# Mutations in a minibinder designed against an Agromyces PKD domain-containing protein

The target is a PKD domain-containing protein from Agromyces.

Target sequence: MTLRDIASFRPAIPADVMEPDGWAVVGLPANFVSGATAQTLAGSLLGRPAEVRFTPVGYAWASSDGGSVASGSPGATWAQLGAREFSATDTSLVFDERGTFQVQPTVTFTAEYRFNGSVWRTIDGTLDVPAPVRSVLVGEFDTVLVAGDCNERPTGPGC

Starting binder sequence: MKEIKKTFEELESDGDSVDYFGKKIKLTPENNKREYIFDYPEFMVKYTIEKIDGKYYKTKIVYEK

Predicted complex (target, then binder):
Amino acid sequence: MTLRDIASFRPAIPADVMEPDGWAVVGLPANFVSGATAQTLAGSLLGRPAEVRFTPVGYAWASSDGGSVASGSPGATWAQLGAREFSATDTSLVFDERGTFQVQPTVTFTAEYRFNGSVWRTIDGTLDVPAPVRSVLVGEFDTVLVAGDCNERPTGPGC
Amino acid sequence: MKEIKKTFEELESDGDSVDYFGKKIKLTPENNKREYIFDYPEFMVKYTIEKIDGKYYKTKIVYEK
């Protein structure tokens, strides 16, 4: 049994969670969290009823600006990690320029098969499956000093 | 614009400055507040970093346009 033999089976992947949601700040991390799960799909192999089980084992994100990250973990939200907003994570990206970029997530699966509810058998190799592409708006903060000046409006931000 | 979310928290600091947004932020009693604004056509996010009595605080407000 090879990966080609199971080509008609396709695991489903929901859209990522992204933080911030749909936007990022130049030079600050944006955090991506995969929703991929282990899945068992029923179908036909070699003319027989069969099941294929896909298990996620790798996660990658590639941006149209050329940045990328890969991890063995699906990631977690900043809150789940106990991290501040804009913290770097194992699944974060940093954008170096303003613009709108496309981020393509990819999940790497291993596969197992069985006939008639027998024991699971491993299929050699891995399968890369794209998740939904996300459009990311990347901008910069406008920084404003607000009342209570450095002697009533010293020049420049930060005095 | 309509405020749809507001959060407030004290930030851990050394009493002189706080690390946030990948930078060291130092405020004084005379200039104790700084705003960081991400302004997008459909929404705006405003962060306010304040120093009050030697402690640092963050307020985050999300607005729908």

All structures and effects on binding described here are computed predictions, not measurements.

## Trial 1

With lysine in place of binder Tyr40, the variant's predicted binding outperforms the starting design's. Both residues rest against target Leu137 from the binder's fourth strand, so the contacts do not explain the gain. A slimmer, more flexible side chain may fit here more easily than a ring. This variant becomes the running best.

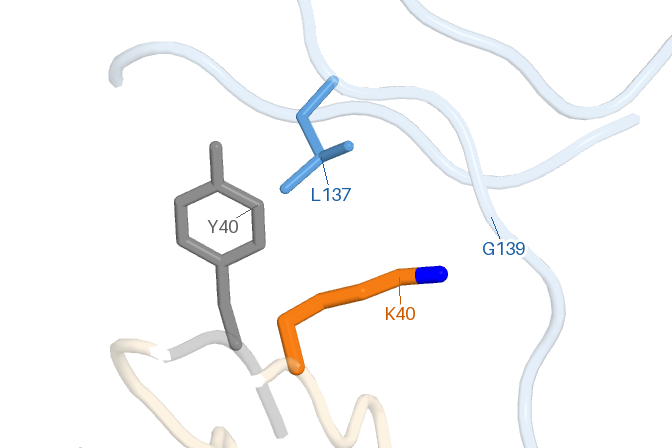
Lysine (orange) in place of binder Tyr40 (gray), with target Leu137 and Gly139 (blue). The close-ups each come from a single predicted structure, whose polar contacts are dashed; the description keeps to bonds found in a majority of the models.

## Trial 2

For valine in place of binder Glu12 and leucine in place of Lys33, the predicted outcome is a loss of affinity. The loop residue at 12 gives up a backbone hydrogen bond to target Arg84 and now only grazes it. Leu33 keeps the backbone hydrogen bond to target Val146 but no longer packs against it. Either loss could be responsible, and neither mutation is kept.

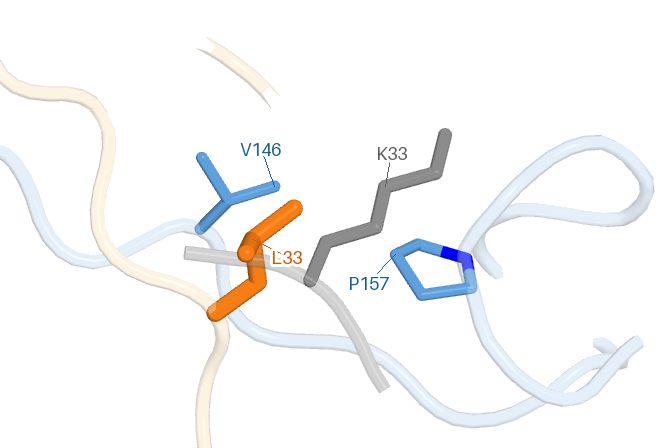
Leucine in place of binder Lys33, with target Val146 and Pro157.

## Trial 3

Modeling suggests that, with glutamine in place of Glu12 and valine in place of Tyr47, the binder loses much of its affinity. The variant cannot be placed reliably on the target. In the running best, Glu12 makes a backbone hydrogen bond to target Arg84, while Tyr47, on the fifth strand, hydrogen-bonds to target Glu85 and lies against Glu85, Phe86 and Phe141. Valine lacks both hydroxyl and reach, a plausible cause that this rejected pair does not isolate.

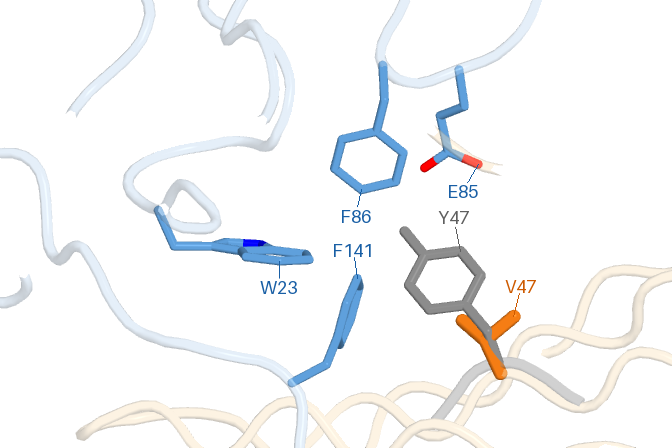
Valine in place of binder Tyr47, overlaid on the earlier pose, with target Trp23, Glu85, Phe86 and Phe141.

## Trial 4

With methionine in place of binder Gly22 and leucine in place of Tyr47, predicted affinity is sharply diminished versus the running best. No dependable pose emerges. Leucine is hydrophobic but cannot reproduce tyrosine's hydrogen bond to target Glu85, and methionine adds bulk to a loop that previously just brushed target Leu28. Either could be harmful, and both are discarded.

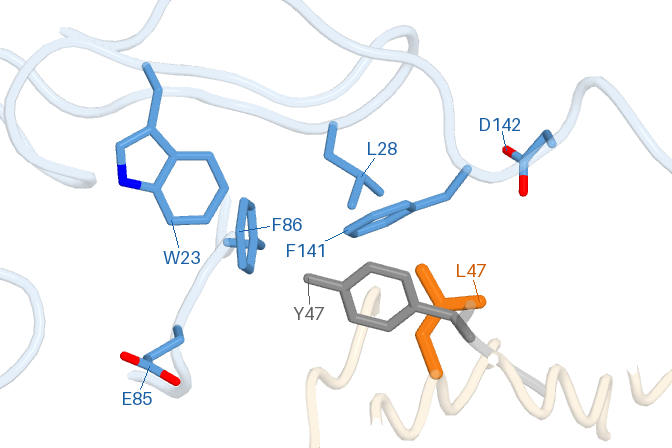
Leucine in place of binder Tyr47, with target residues including Trp23, Glu85, Phe86 and Phe141.

## Trial 5

Methionine in place of Phe38, together with tryptophan in place of Tyr47, likely makes the binder much looser than the running best. Binder Met38 still meets target Trp23, Val25 and Phe141, exchanging Gly139 for Glu140. Trp47 preserves tyrosine's contacts, including the hydrogen bond to target Glu85, and also reaches Trp23. The contacts alone do not explain the drop, although this aromatic patch may be sensitive to side-chain shape. The pair is dropped.

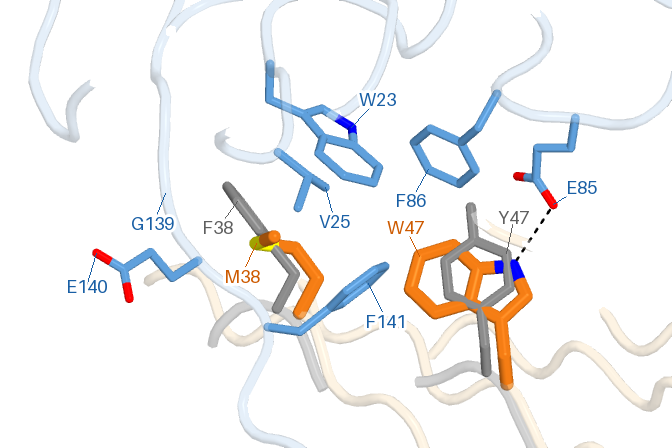
Methionine in place of binder Phe38 and tryptophan in place of Tyr47, with target residues including Trp23, Val25, Glu85, Phe86 and Phe141.

## Trial 6

With serine in place of binder Asp19 and tryptophan in place of Tyr47, the variant's predicted binding underperforms the running best. Ser19 retains the backbone hydrogen bond to target Arg84. Trp47 gains target Trp23 and still hydrogen-bonds to Glu85, but stops packing against it.

The pose shifts, bringing binder Tyr20 against target Glu85 and binder Glu35 into backbone pairing with target Leu145. Meanwhile, binder Glu12, Lys33 and Arg34 lose contacts with target Arg84, Val146 and Thr143, respectively. The larger ring may force this rearrangement. Neither mutation is kept.

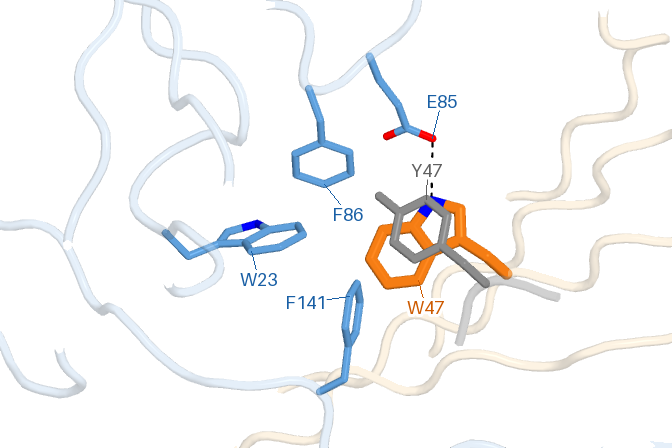
Tryptophan in place of binder Tyr47, with target Trp23, Glu85, Phe86 and Phe141.

## Trial 7

For proline in place of binder Asn32 and valine in place of Tyr36, the predicted outcome is essentially no change in affinity. The loop residue at 32 loses only a marginal contact with target Val146. Val36, on the fourth strand, keeps target Phe141 but not Thr143. Binder Ile37 gains packing with target Asp142, while binder Phe21 and Arg34 lose target Leu28 and Thr143, respectively. A ring at 36 appears dispensable, but the running best stands.

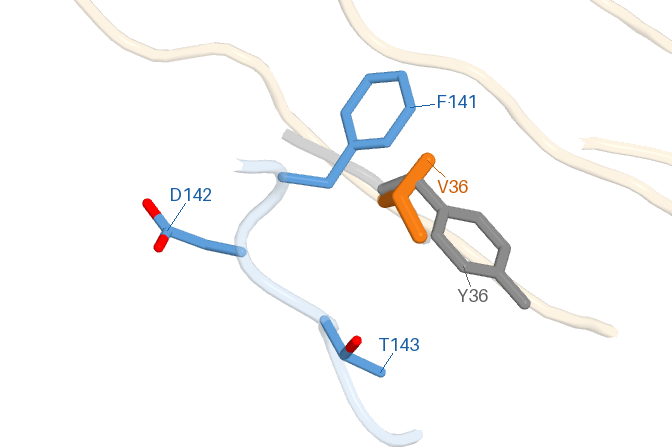
Valine in place of binder Tyr36, with target Phe141, Asp142 and Thr143.

## Trial 8

Modeling suggests that, with tyrosine in place of Phe21 and leucine in place of Tyr47, the binder suffers a large loss of affinity. Its position on the target becomes uncertain. Binder Phe21 normally extends from a loop onto target Leu28, Phe86 and Phe141, where an added hydroxyl could be hard to accommodate. Leu47 also featured in trial 4, however, and might account for the loss alone. Both are rejected.

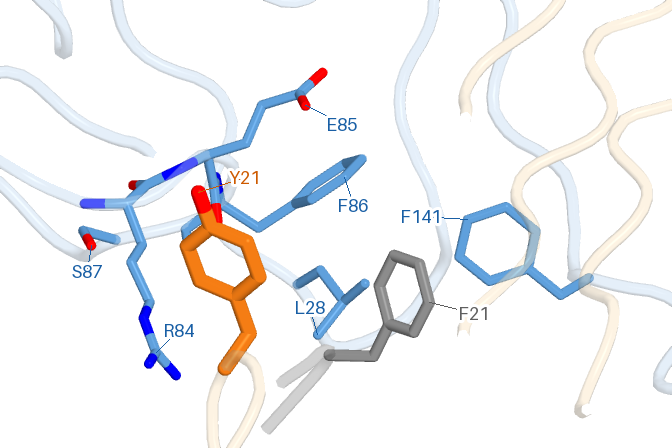
Tyrosine in place of binder Phe21, overlaid on the earlier pose, with target residues including Leu28, Phe86 and Phe141.

## Trial 9

With arginine in place of binder Lys58, predicted affinity stays near that of the running best. Both side chains form a salt bridge from the sixth strand to target Glu85, suggesting that either long cation serves. Lysine stays.

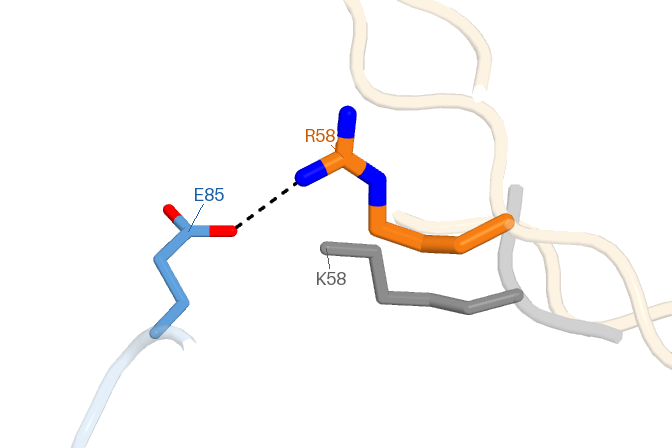
Arginine in place of binder Lys58, with target Glu85.

## Trial 10

Glutamine in place of Lys23, together with leucine in place of Arg34, likely makes the binder tighter than the running best. Binder position 23, on the third strand, has no persistent target contact in either form. On the fourth strand, Arg34 packs against target Thr143, whereas Leu34 covers Leu145 as well. Binder Glu30 also gains a backbone hydrogen bond to target Gly148. Better hydrophobic pairing is a plausible explanation, though leucine is not tested alone. Both mutations are carried forward.

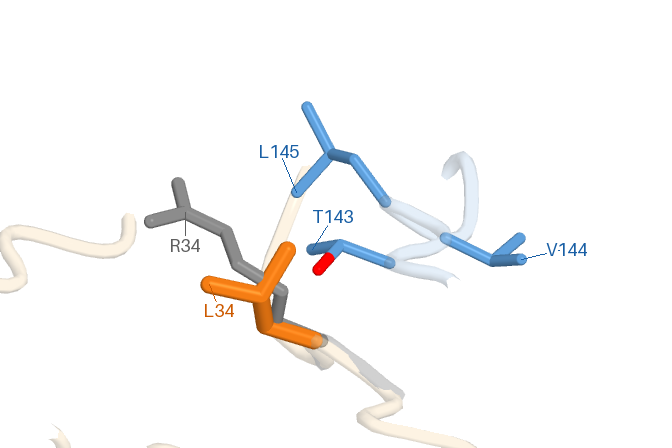
Leucine in place of binder Arg34, with target Thr143, Val144 and Leu145.

## Trial 11

With glutamate in place of binder Gly22, the variant's predicted binding falls far below the running best. No trustworthy pose remains, although glycine makes only glancing contact with target Leu28. The loop may need a backbone conformation that glycine adopts most readily, or lack room for a side chain. Either would also fit the methionine result in trial 4. Glycine is retained.

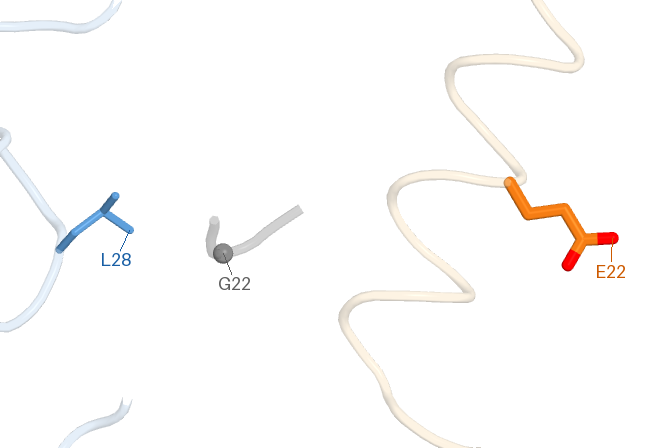
Glutamate in place of binder Gly22, overlaid on the earlier pose, with target Leu28.

## Trial 12

For asparagine in place of binder Asp19 and glutamate in place of Tyr20, the predicted outcome is improved affinity. On the second strand, Glu20 forms a salt bridge with target Arg84, against which tyrosine only packed. Binder positions 19 and 12 lose their backbone hydrogen bonds to that arginine, and binder Lys60 stops packing against target Glu85. The charge pair may outweigh these losses, but the mutations' effects cannot be separated. Both enter the running best.

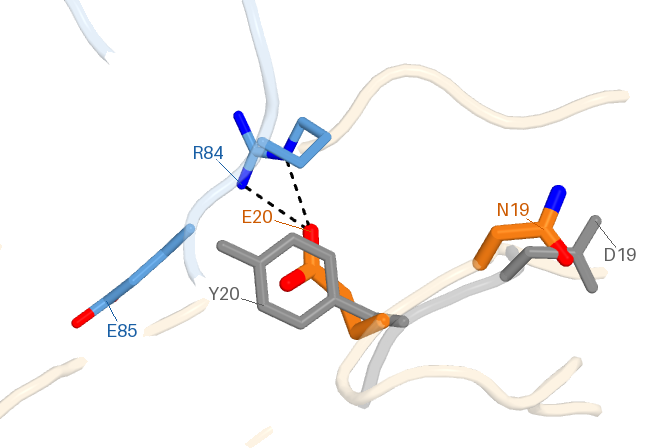
Glutamate in place of binder Tyr20 and asparagine in place of Asp19, with target Arg84 and Glu85.

## Trial 13

Modeling suggests that, with threonine in place of Lys40, the binder retains its affinity. Threonine still touches target Leu137, although binder Phe43 no longer does. Positive charge therefore seems unnecessary at 40, and the gain in trial 1 may owe more to removing tyrosine. The running best keeps lysine.

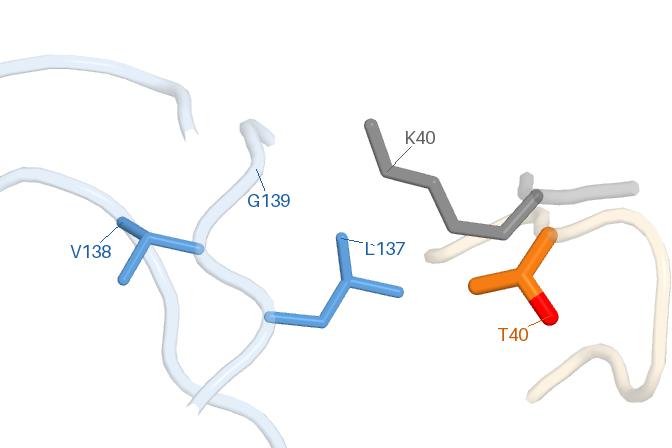
Threonine in place of binder Lys40, with target Leu137, Val138 and Gly139.

## Trial 14

With arginine in place of binder Glu9 and lysine in place of Tyr47, predicted affinity is greatly reduced from the running best. The model finds no convincing pose. Glu9, on the first strand, forms a salt bridge with target Arg84, which arginine would be expected to repel. Lysine could in principle pair with target Glu85, but offers no ring to Phe86 and Phe141. Both mutations may contribute, and both are discarded.

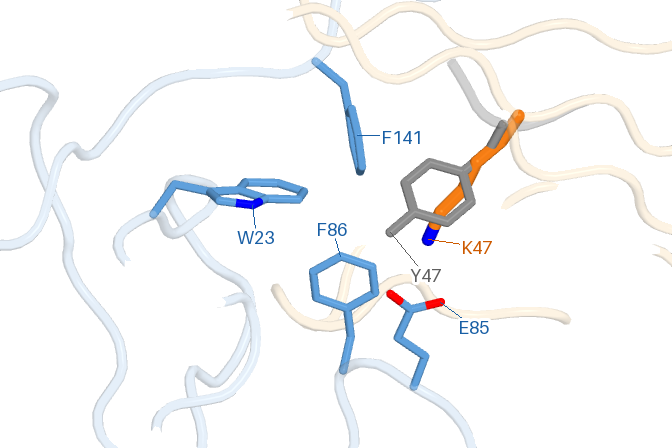
Lysine in place of binder Tyr47, overlaid on the earlier pose, with target Trp23, Glu85, Phe86 and Phe141.

## Trial 15

Phenylalanine in place of Asn32, together with glutamate in place of Lys33, likely makes the binder far looser than the running best. The binding mode is unresolved. Binder Asn32 lightly contacts target Val146, Ala147, Gly148 and Arg153, while Lys33 packs against Val146 and pairs with its backbone. A bulky ring or a reversed charge might disturb this end of the strand pairing. Neither is kept.

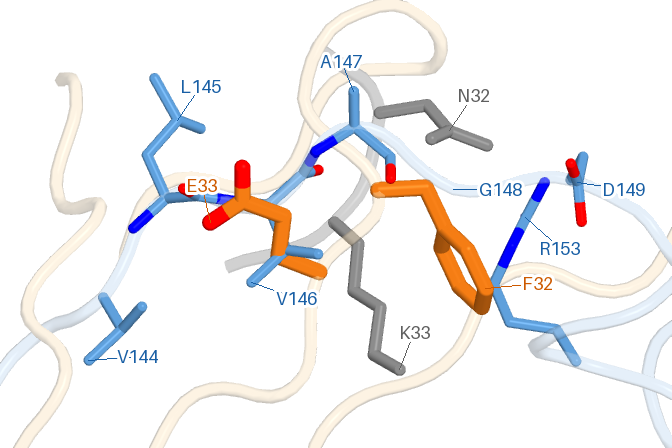
Phenylalanine in place of binder Asn32 and glutamate in place of Lys33, overlaid on the earlier pose, with target Val144 through Asp149 and Arg153.

## Trial 16

With tyrosine in place of binder Asn31 and methionine in place of Ile52, the variant's predicted binding parallels the running best. Tyr31 extends its loop's contact from target Leu145 to include Ala147 and Pro157, while position 52, on the fifth strand, makes no lasting target contact. Extra packing here apparently adds little, and the pair is not adopted.

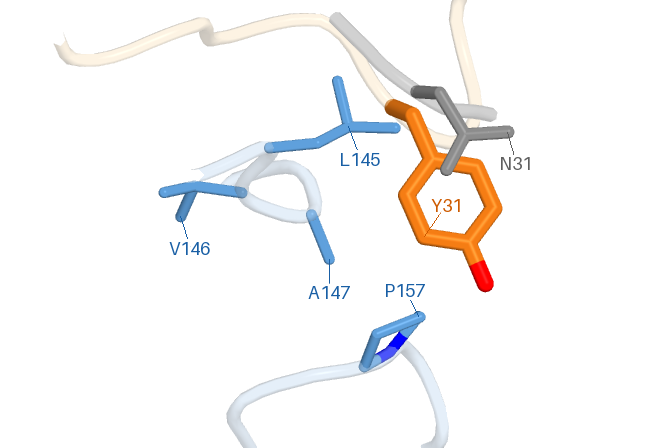
Tyrosine in place of binder Asn31, with target Leu145, Val146, Ala147 and Pro157.

## Trial 17

For arginine in place of binder Tyr36 and lysine in place of Ile52, the predicted outcome is little change in affinity. Arg36 maintains packing with target Phe141 and Thr143 and adds a hydrogen bond to Thr143. Position 52 remains unengaged. Binder Asp39 now lies near target Asp142, and repulsion between them may offset the new bond. The running best is unchanged.

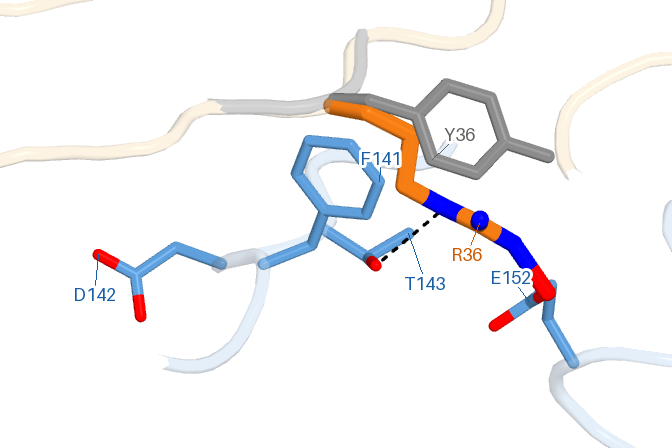
Arginine in place of binder Tyr36, with the earlier binder overlaid on the new pose, beside target Phe141, Asp142, Thr143 and Glu152.

## Trial 18

Modeling suggests that, with phenylalanine in place of Tyr36 and tyrosine in place of Lys40, the binder loses affinity steeply. No reliable pose is obtained to show what becomes of their contacts with target Phe141, Thr143 and Leu137. Restoring Tyr40 reverses the favorable mutation of trial 1, yet the starting design binds in the model with that residue, and position 36 tolerates valine and arginine. The size of the loss is unexplained, and the pair is rejected.

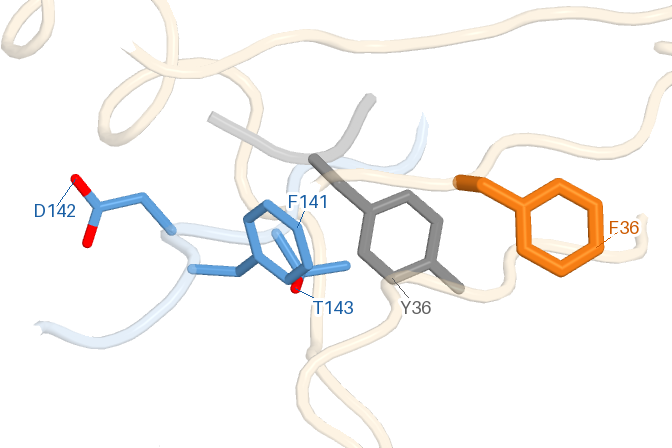
Phenylalanine in place of binder Tyr36, overlaid on the earlier pose, with target Phe141, Asp142 and Thr143.

## The best design and what the target favors

The best design comes from trial 12 and carries Asn19, Glu20, Gln23, Leu34 and Lys40. Its interface is confidently modeled, and its predicted binding is far better than that of the starting design.

Final binder sequence: MKEIKKTFEELESDGDSVNEFGQKIKLTPENNKLEYIFDKPEFMVKYTIEKIDGKYYKTKIVYEK

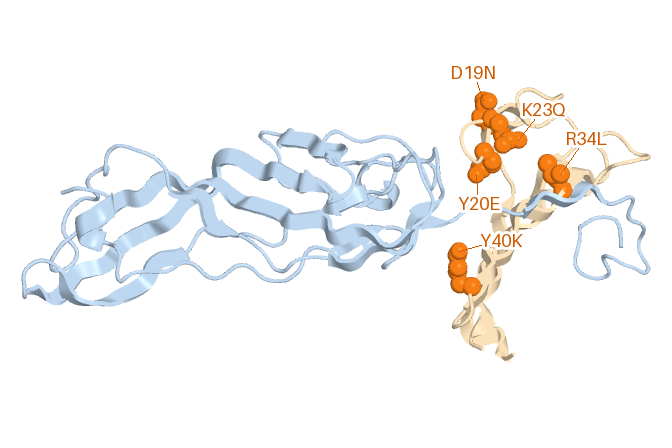
The final complex, with the target pale blue, the binder pale orange and side chains that differ from the start as orange spheres.

The predictions favor a binder strand whose positions 33, 35 and 37 pair through the backbone with target Val146, Val144 and Asp142. Along it, they favor a hydrophobic residue at 34, facing target Thr143 and Leu145, and lysine or threonine over tyrosine at 40, facing target Leu137. Position 36 accepts varied chemistry.

At the hydrophobic center, binder Phe21, Phe38, Phe43, Val45 and Tyr47 cover target Trp23, Val25, Leu28, Phe86 and Phe141. Tyrosine seems especially suited to 47, combining a ring with a hydrogen bond to target Glu85. Every variant replacing it fares worse, though each carries a second mutation. Nearby, the predictions favor acids at binder 9 and 20 for target Arg84, and bases at 58 and 60 for target Glu85.

The modeled losses argue against replacing binder Gly22 and, less directly, against altering Phe21, Lys33, Phe38 or Tyr47 or reversing the charge at 9. Added contacts alone do not guarantee tighter predicted binding.